# Editing a helical minibinder against a putative gamma-glutamylcyclotransferase

The starting design was a 63-residue minibinder with three helices, and it could not be placed on its target with any confidence. That target was a putative gamma-glutamylcyclotransferase from Actinomycetes, of which the sequence below may be a single domain. All structures were generated computationally, and all effects on binding were predicted from them rather than measured.

Target sequence: MRFERELGVADSLFAYGTLQFPQVLIHLLERCPALEPVAVSGWRAAALPGRVYPGLVPATDSVTPGVLLTGLTAAEWRILDAFEDDEYDLRTVEVHPGGRTAMTYVWTAPVSEQTWYSEEFAAAHLAAFVTRCARSKYR

Starting design: PKEEFEALFEKFQELYKKAAGKNPETLKQLENVAVWAYKSGNEGGIELLELLIKVLEKILAQQ

Each round applied one or more edits to the parent, meaning the best design up to that point, and compared the variant with it. Edited positions always belong to the binder.

## Round 1: L48->H + V55->L + K58->L

With L48->H + V55->L + K58->L in place, the target was predicted to be engaged less well than by the parent. The edits, all in helix 3, made one hydrophobic position polar, enlarged another and removed a positive charge. Neither design had a reliable placement, so the loss could not be traced to a contact or to any one edit.

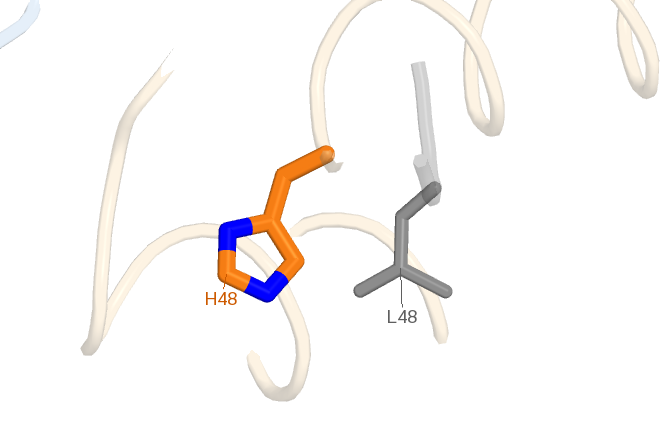
L48->H, with the parent overlaid on the variant's pose, the old side chain in gray and the new in orange; target residues, blue in the close-ups, are too distant to appear here. The close-ups each come from a single predicted structure, whose polar contacts are dashed; the text counts only contacts that most of the models share.

## Round 2: L52->W

In the L52->W variant, the computed association with the target was weaker than in the parent. Tryptophan needs much more room than leucine and may have fitted poorly at this helix 3 position, but both poses were too uncertain to show it. Leucine was retained.

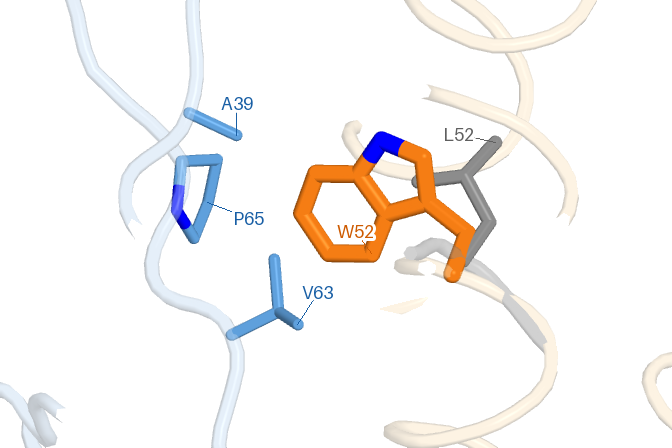
L52->W near target A39, V63 and P65, with the parent overlaid on the variant's pose.

## Round 3: Q63->R

Upon Q63->R, the complex was predicted to form about as readily as before. The edit added a positive charge at the binder's last residue, beyond the end of helix 3. The placement remained unresolved, and the edit was not kept.

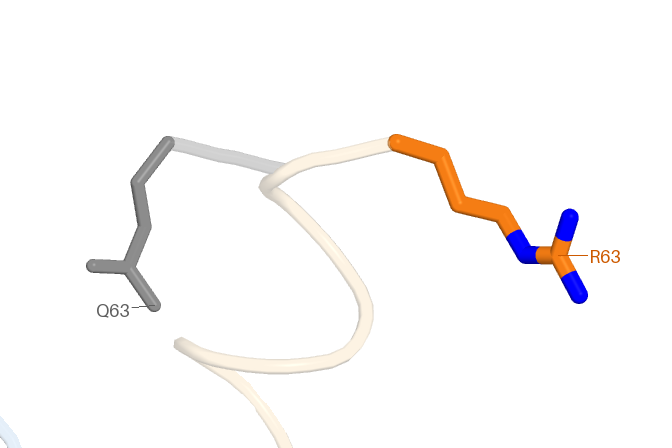
Q63->R, with the parent overlaid on the variant's pose and no target residue near enough to draw.

## Round 4: E47->S

For E47->S, the prediction was a regression from the parent. Serine shortened this helix 3 side chain and removed its negative charge, and it also favors helices less than glutamate does. Without a dependable pose for either design, these effects could not be separated.

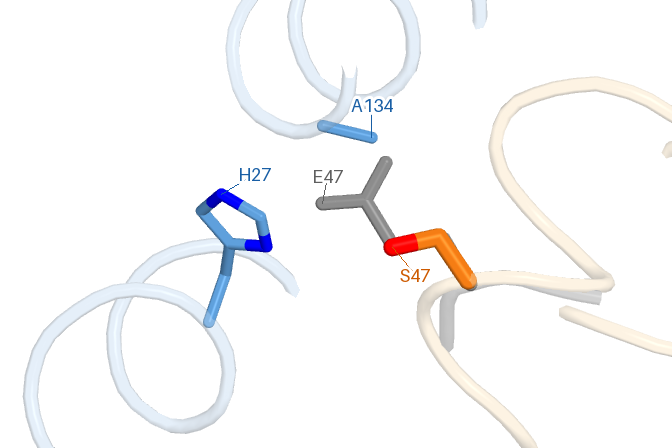
E47->S with target H27 and A134, the parent superimposed on the variant's pose.

## Round 5: V33->A + G44->Y + L52->M

The V33->A + G44->Y + L52->M variant was expected to bind less strongly than the parent. It trimmed a side chain in helix 2, while helix 3 gained an aromatic ring and a more flexible hydrophobic residue. No well-defined interface emerged to explain the decline, and all three edits were dropped.

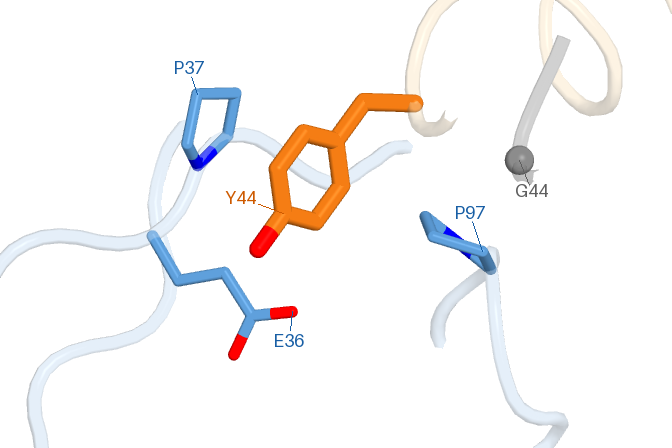
G44->Y near target E36, P37 and P97.

## Round 6: L52->H

With L52->H in place, modelled engagement of the target was poorer than the parent's. Both single replacements for this leucine, one bulky and one polar, had now lost ground. That suggested a preference for an aliphatic side chain of moderate size, although no trustworthy contacts were available to support it.

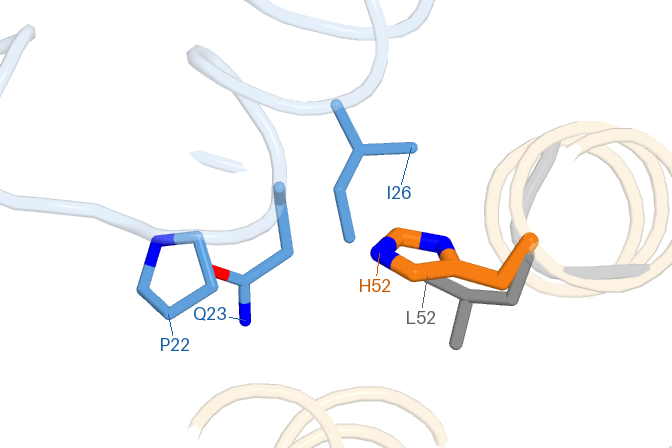
L52->H with target P22, Q23 and I26, the parent superimposed on the variant's pose.

## Round 7: E47->A

In the E47->A variant, predicted binding was weaker than in the parent, and the pose was again uncertain. Alanine suits helices well, so low helix propensity could not account for both this result and that of serine. Loss of the glutamate's charge or reach was a likelier common cause.

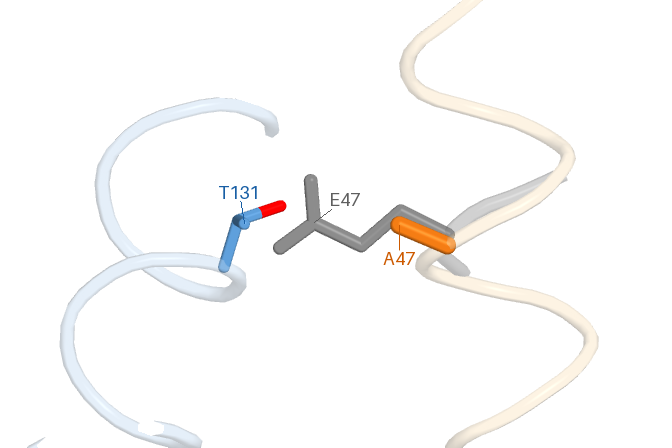
E47->A with target T131, the parent overlaid on the variant's pose.

## Round 8: V33->I

Upon V33->I, the complex was computed to form less readily than with the parent. The edit added just one carbon in helix 2 and preserved the branched, hydrophobic character of the side chain. Neither design was docked convincingly, so the cost went unexplained.

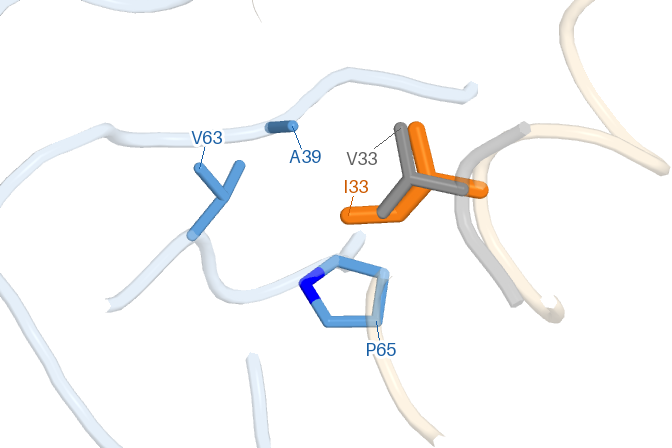
V33->I near target A39, V63 and P65.

## Round 9: G44->A

For G44->A, the prediction was essentially no change from the parent. Alanine in place of glycine generally stabilizes a helix, but any such effect in helix 3 did not settle the binder on the target. The starting design remained the parent.

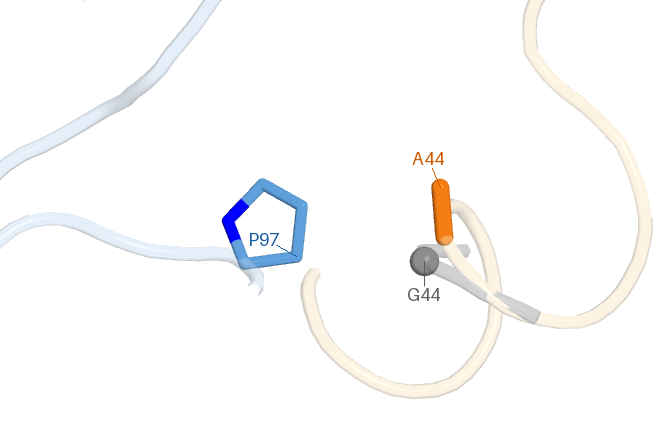
G44->A near target P97.

## Round 10: N32->L

The N32->L variant was expected to bind about as strongly as the parent. Exchanging a polar amide in helix 2 for a hydrophobic group of similar size left the binding site undetermined, and asparagine was retained.

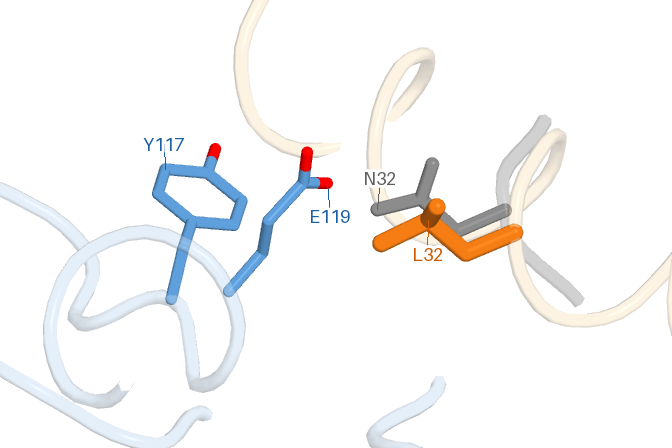
N32->L near target Y117 and E119.

## Round 11: K28->R

With K28->R in place, the target was predicted to be engaged better than by the parent, and the binder took up a well-defined pose for the first time. From helix 2, R28 lay against target Y117 and E120 and formed salt bridges with target E119 and E120.

Lysine carries the same charge, so charge alone did not explain the gain. Arginine reaches slightly farther and ends in a flat guanidinium group that can pair with carboxylates while resting on an aromatic ring. That combination plausibly suited a tyrosine next to an acidic patch. The variant became the parent.

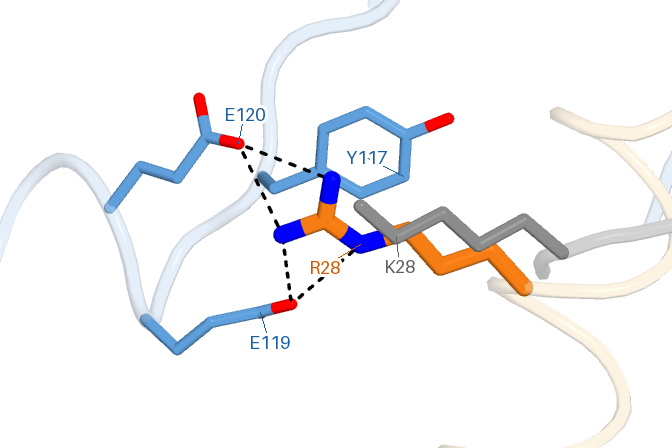
K28->R with target Y117, E119 and E120.

## Round 12: R28->D

In the R28->D variant, the computed association was far weaker than in the parent, and the defined pose was lost. Aspartate is probably too short to reproduce the arginine's packing against target Y117, and it would present a negative charge to target E119 and E120, turning attraction into repulsion. R28 stayed.

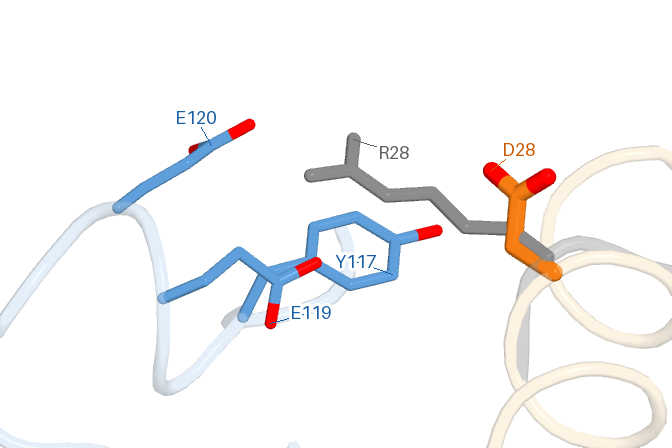
R28->D with target Y117, E119 and E120.

## Round 13: E47->S

Upon E47->S, now made alongside R28, the complex was predicted to form far less readily. In the parent, E47 hydrogen-bonded to target H96 and the backbone of target G98, and rested against target P97. The serine variant could no longer be placed reliably. Its short side chain presumably could not reach the same partners, on which this parent appeared to depend.

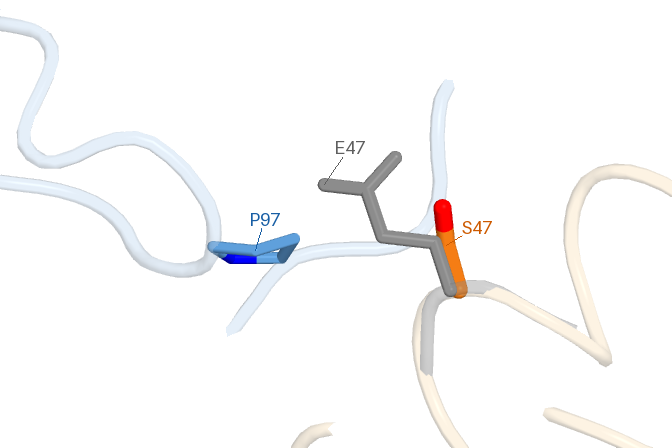
E47->S with target P97, the parent superimposed on the variant's pose.

## Round 14: E47->P

For E47->P, the prediction was a large regression from the parent, again with no settled pose. Proline could not supply the glutamate's hydrogen bonds to target H96 and G98. It also lacks a backbone amide hydrogen and may have distorted helix 3. The parent was unchanged.

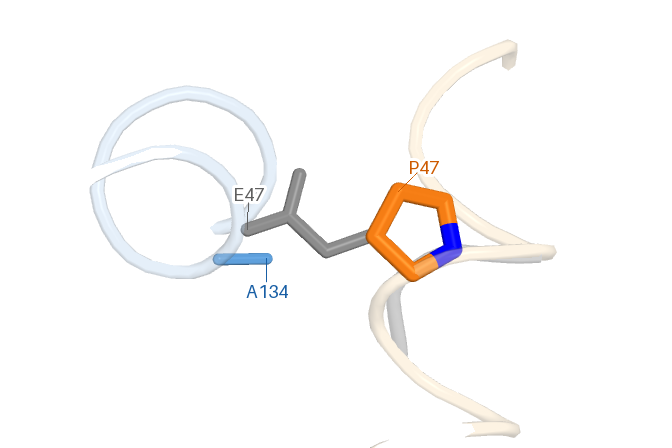
E47->P with target A134, the parent overlaid on the variant's pose.

## Round 15: W36->M + N42->T + E47->S

The W36->M + N42->T + E47->S variant was expected to bind far more strongly than the parent. In helix 2, W36 had covered target P37, V38, A39 and P65, and methionine kept all of these except A39. Loop position 42 made no consistent contact as either asparagine or threonine. S47 still touched target P97 but lacked the glutamate's hydrogen bonds. Elsewhere, binder Q29, V33 and L52 all gained packing against target V63, while binder E25 lost its contact with target Y117.

One reading was that the slimmer, more flexible methionine let helices 2 and 3 settle closer to the hydrophobic surface around target V63, making the hydrogen bonds from position 47 dispensable. Neither W36->M nor N42->T was tried alone, however, so the credit belonged to the combination. Notably, it included an edit that had been very costly by itself in the same parent. All three edits were carried forward.

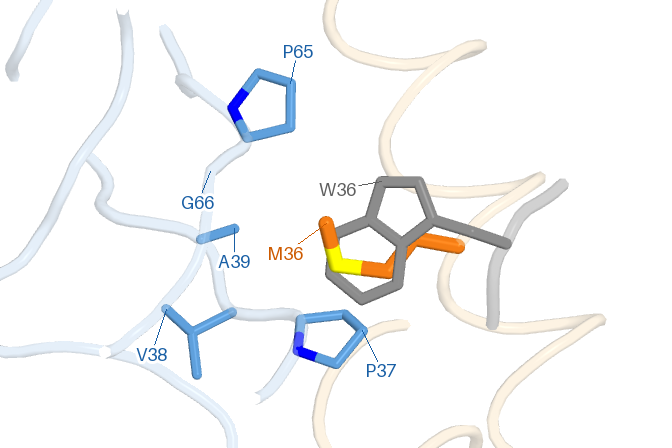
W36->M with target P37, V38, A39, P65 and G66.

## Round 16: L51->Y

With L51->Y in place, modelled engagement of the target was worse than the parent's. L51, in helix 3, lay against target H96, and tyrosine kept that contact while adding a hydrogen bond to target S41. Binder T26 also gained a hydrogen bond to the backbone of target D61, and binder M36 and L48 reached target G66 and P37, respectively.

Against these gains, binder Q29 and V33 came away from target V63, and M36 from target V38. The larger ring may have shifted the binder off hydrophobic packing that was worth more than the new contacts. Leucine was retained.

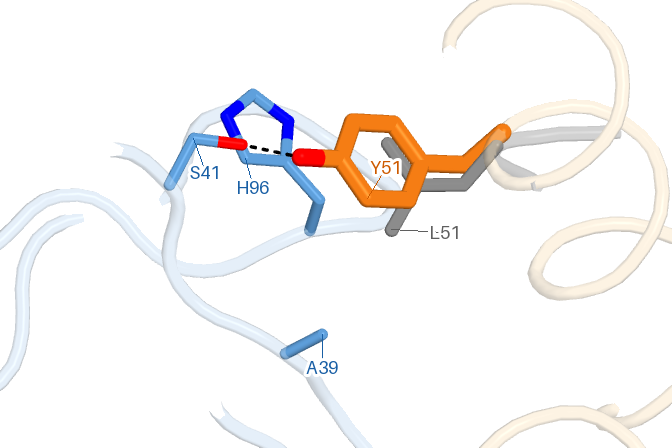
L51->Y with target A39, S41 and H96, the parent superimposed on the variant's pose.

## Round 17: F5->L

In the F5->L variant, predicted binding was stronger than in the parent. Position 5, in helix 1, had no persistent contact with the target before or after the edit. Binder E25 regained its packing against target Y117, whereas contacts were lost between binder Q29 and target V63, binder M36 and target P65, and binder S47 and target P97.

These shifts did not clearly explain the gain. The effect was presumably indirect, perhaps through the way the binder's helices packed together. The variant became the parent.

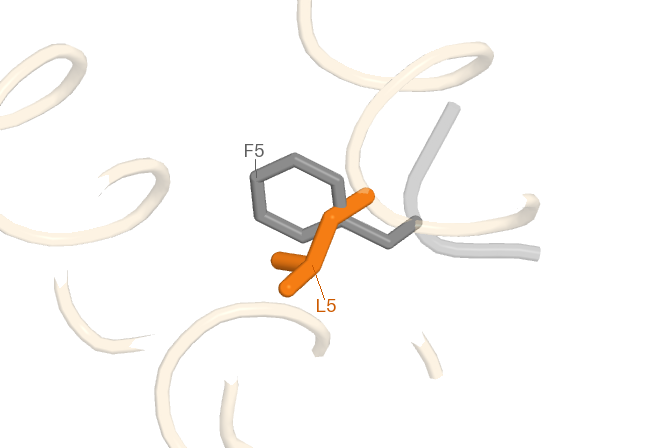
F5->L, with no target residue near enough to draw.

## Round 18: E25->F + R28->I + I59->E

Upon E25->F + R28->I + I59->E, the complex was computed to form far less readily, and the binder's placement became uncertain. In the parent, E25 in helix 2 lay along target Q114, T115 and Y117, hydrogen-bonding to both the side chain and backbone of T115. R28 touched target Y117 and paired with target E119 and E120, while I59 in helix 3 rested against target D61.

Phenylalanine could not make those hydrogen bonds, isoleucine could not make the salt bridges, and glutamate would have brought a like charge close to target D61. Each was a plausible cause, but their shares could not be separated, and none of the edits was kept.

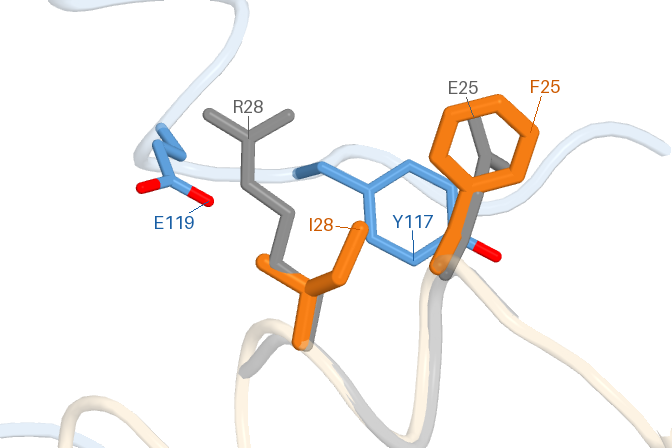
E25->F + R28->I with target Y117 and E119, the parent overlaid on the variant's pose.

## Final design: F5->L + K28->R + W36->M + N42->T + E47->S

The best design overall was the round 17 variant, which also carried the edits from rounds 11 and 15. It was predicted to bind far better than the starting design, through a confidently modelled interface.

Final sequence: PKEELEALFEKFQELYKKAAGKNPETLRQLENVAVMAYKSGTEGGISLLELLIKVLEKILAQQ

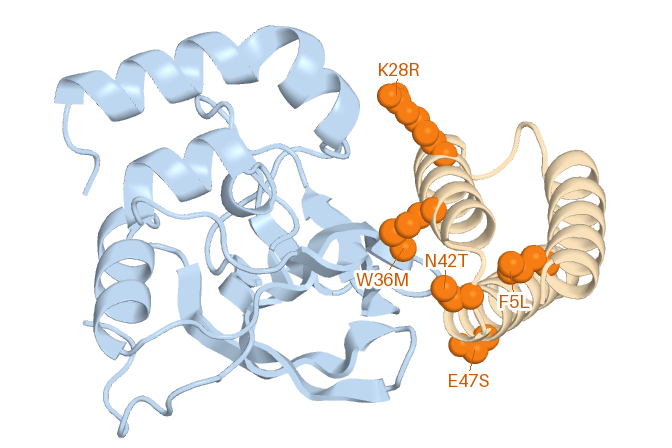
The whole final complex, with the target in pale blue, the binder in pale orange and the side chains that differ from the start as orange spheres.

## What the predictions favored against this target

The predictions favored a binder that met this target with helices 2 and 3, combining polar anchors with hydrophobic packing. The clearest preference was for arginine at binder position 28, facing target Y117, E119 and E120. Lysine did less well there, and aspartate far worse. Nearby, binder E25 hydrogen-bonded to target T115, N32 hydrogen-bonded to target E119, and Q29 lay against target P65 and Y117. Polar side chains appeared to suit these positions, although none was edited alone once the pose was defined.

The hydrophobic strand surface of the target was matched by medium-sized, nonaromatic side chains. Binder L30, V33 and L52 converged on target V63, with V33 also touching target A39 and P65, and binder M36 covered target P37 and V38. Along helix 3, L51 met target H96, while V55, K58 and I59 gathered around target D61, with K58 supplying a salt bridge. Away from the interface, leucine was preferred to phenylalanine at binder position 5.

The predictions argued against a negative charge at binder position 28, against isoleucine at 33, tyrosine at 51 and tryptophan or histidine at 52, and against making 25 and 28 hydrophobic while placing an acid at 59. Giving up E47 was tolerated only in the company of W36->M + N42->T, so that edit was best regarded as part of a set. Added hydrogen bonds did not improve predicted binding when they came with a loss of packing on target V38 and V63.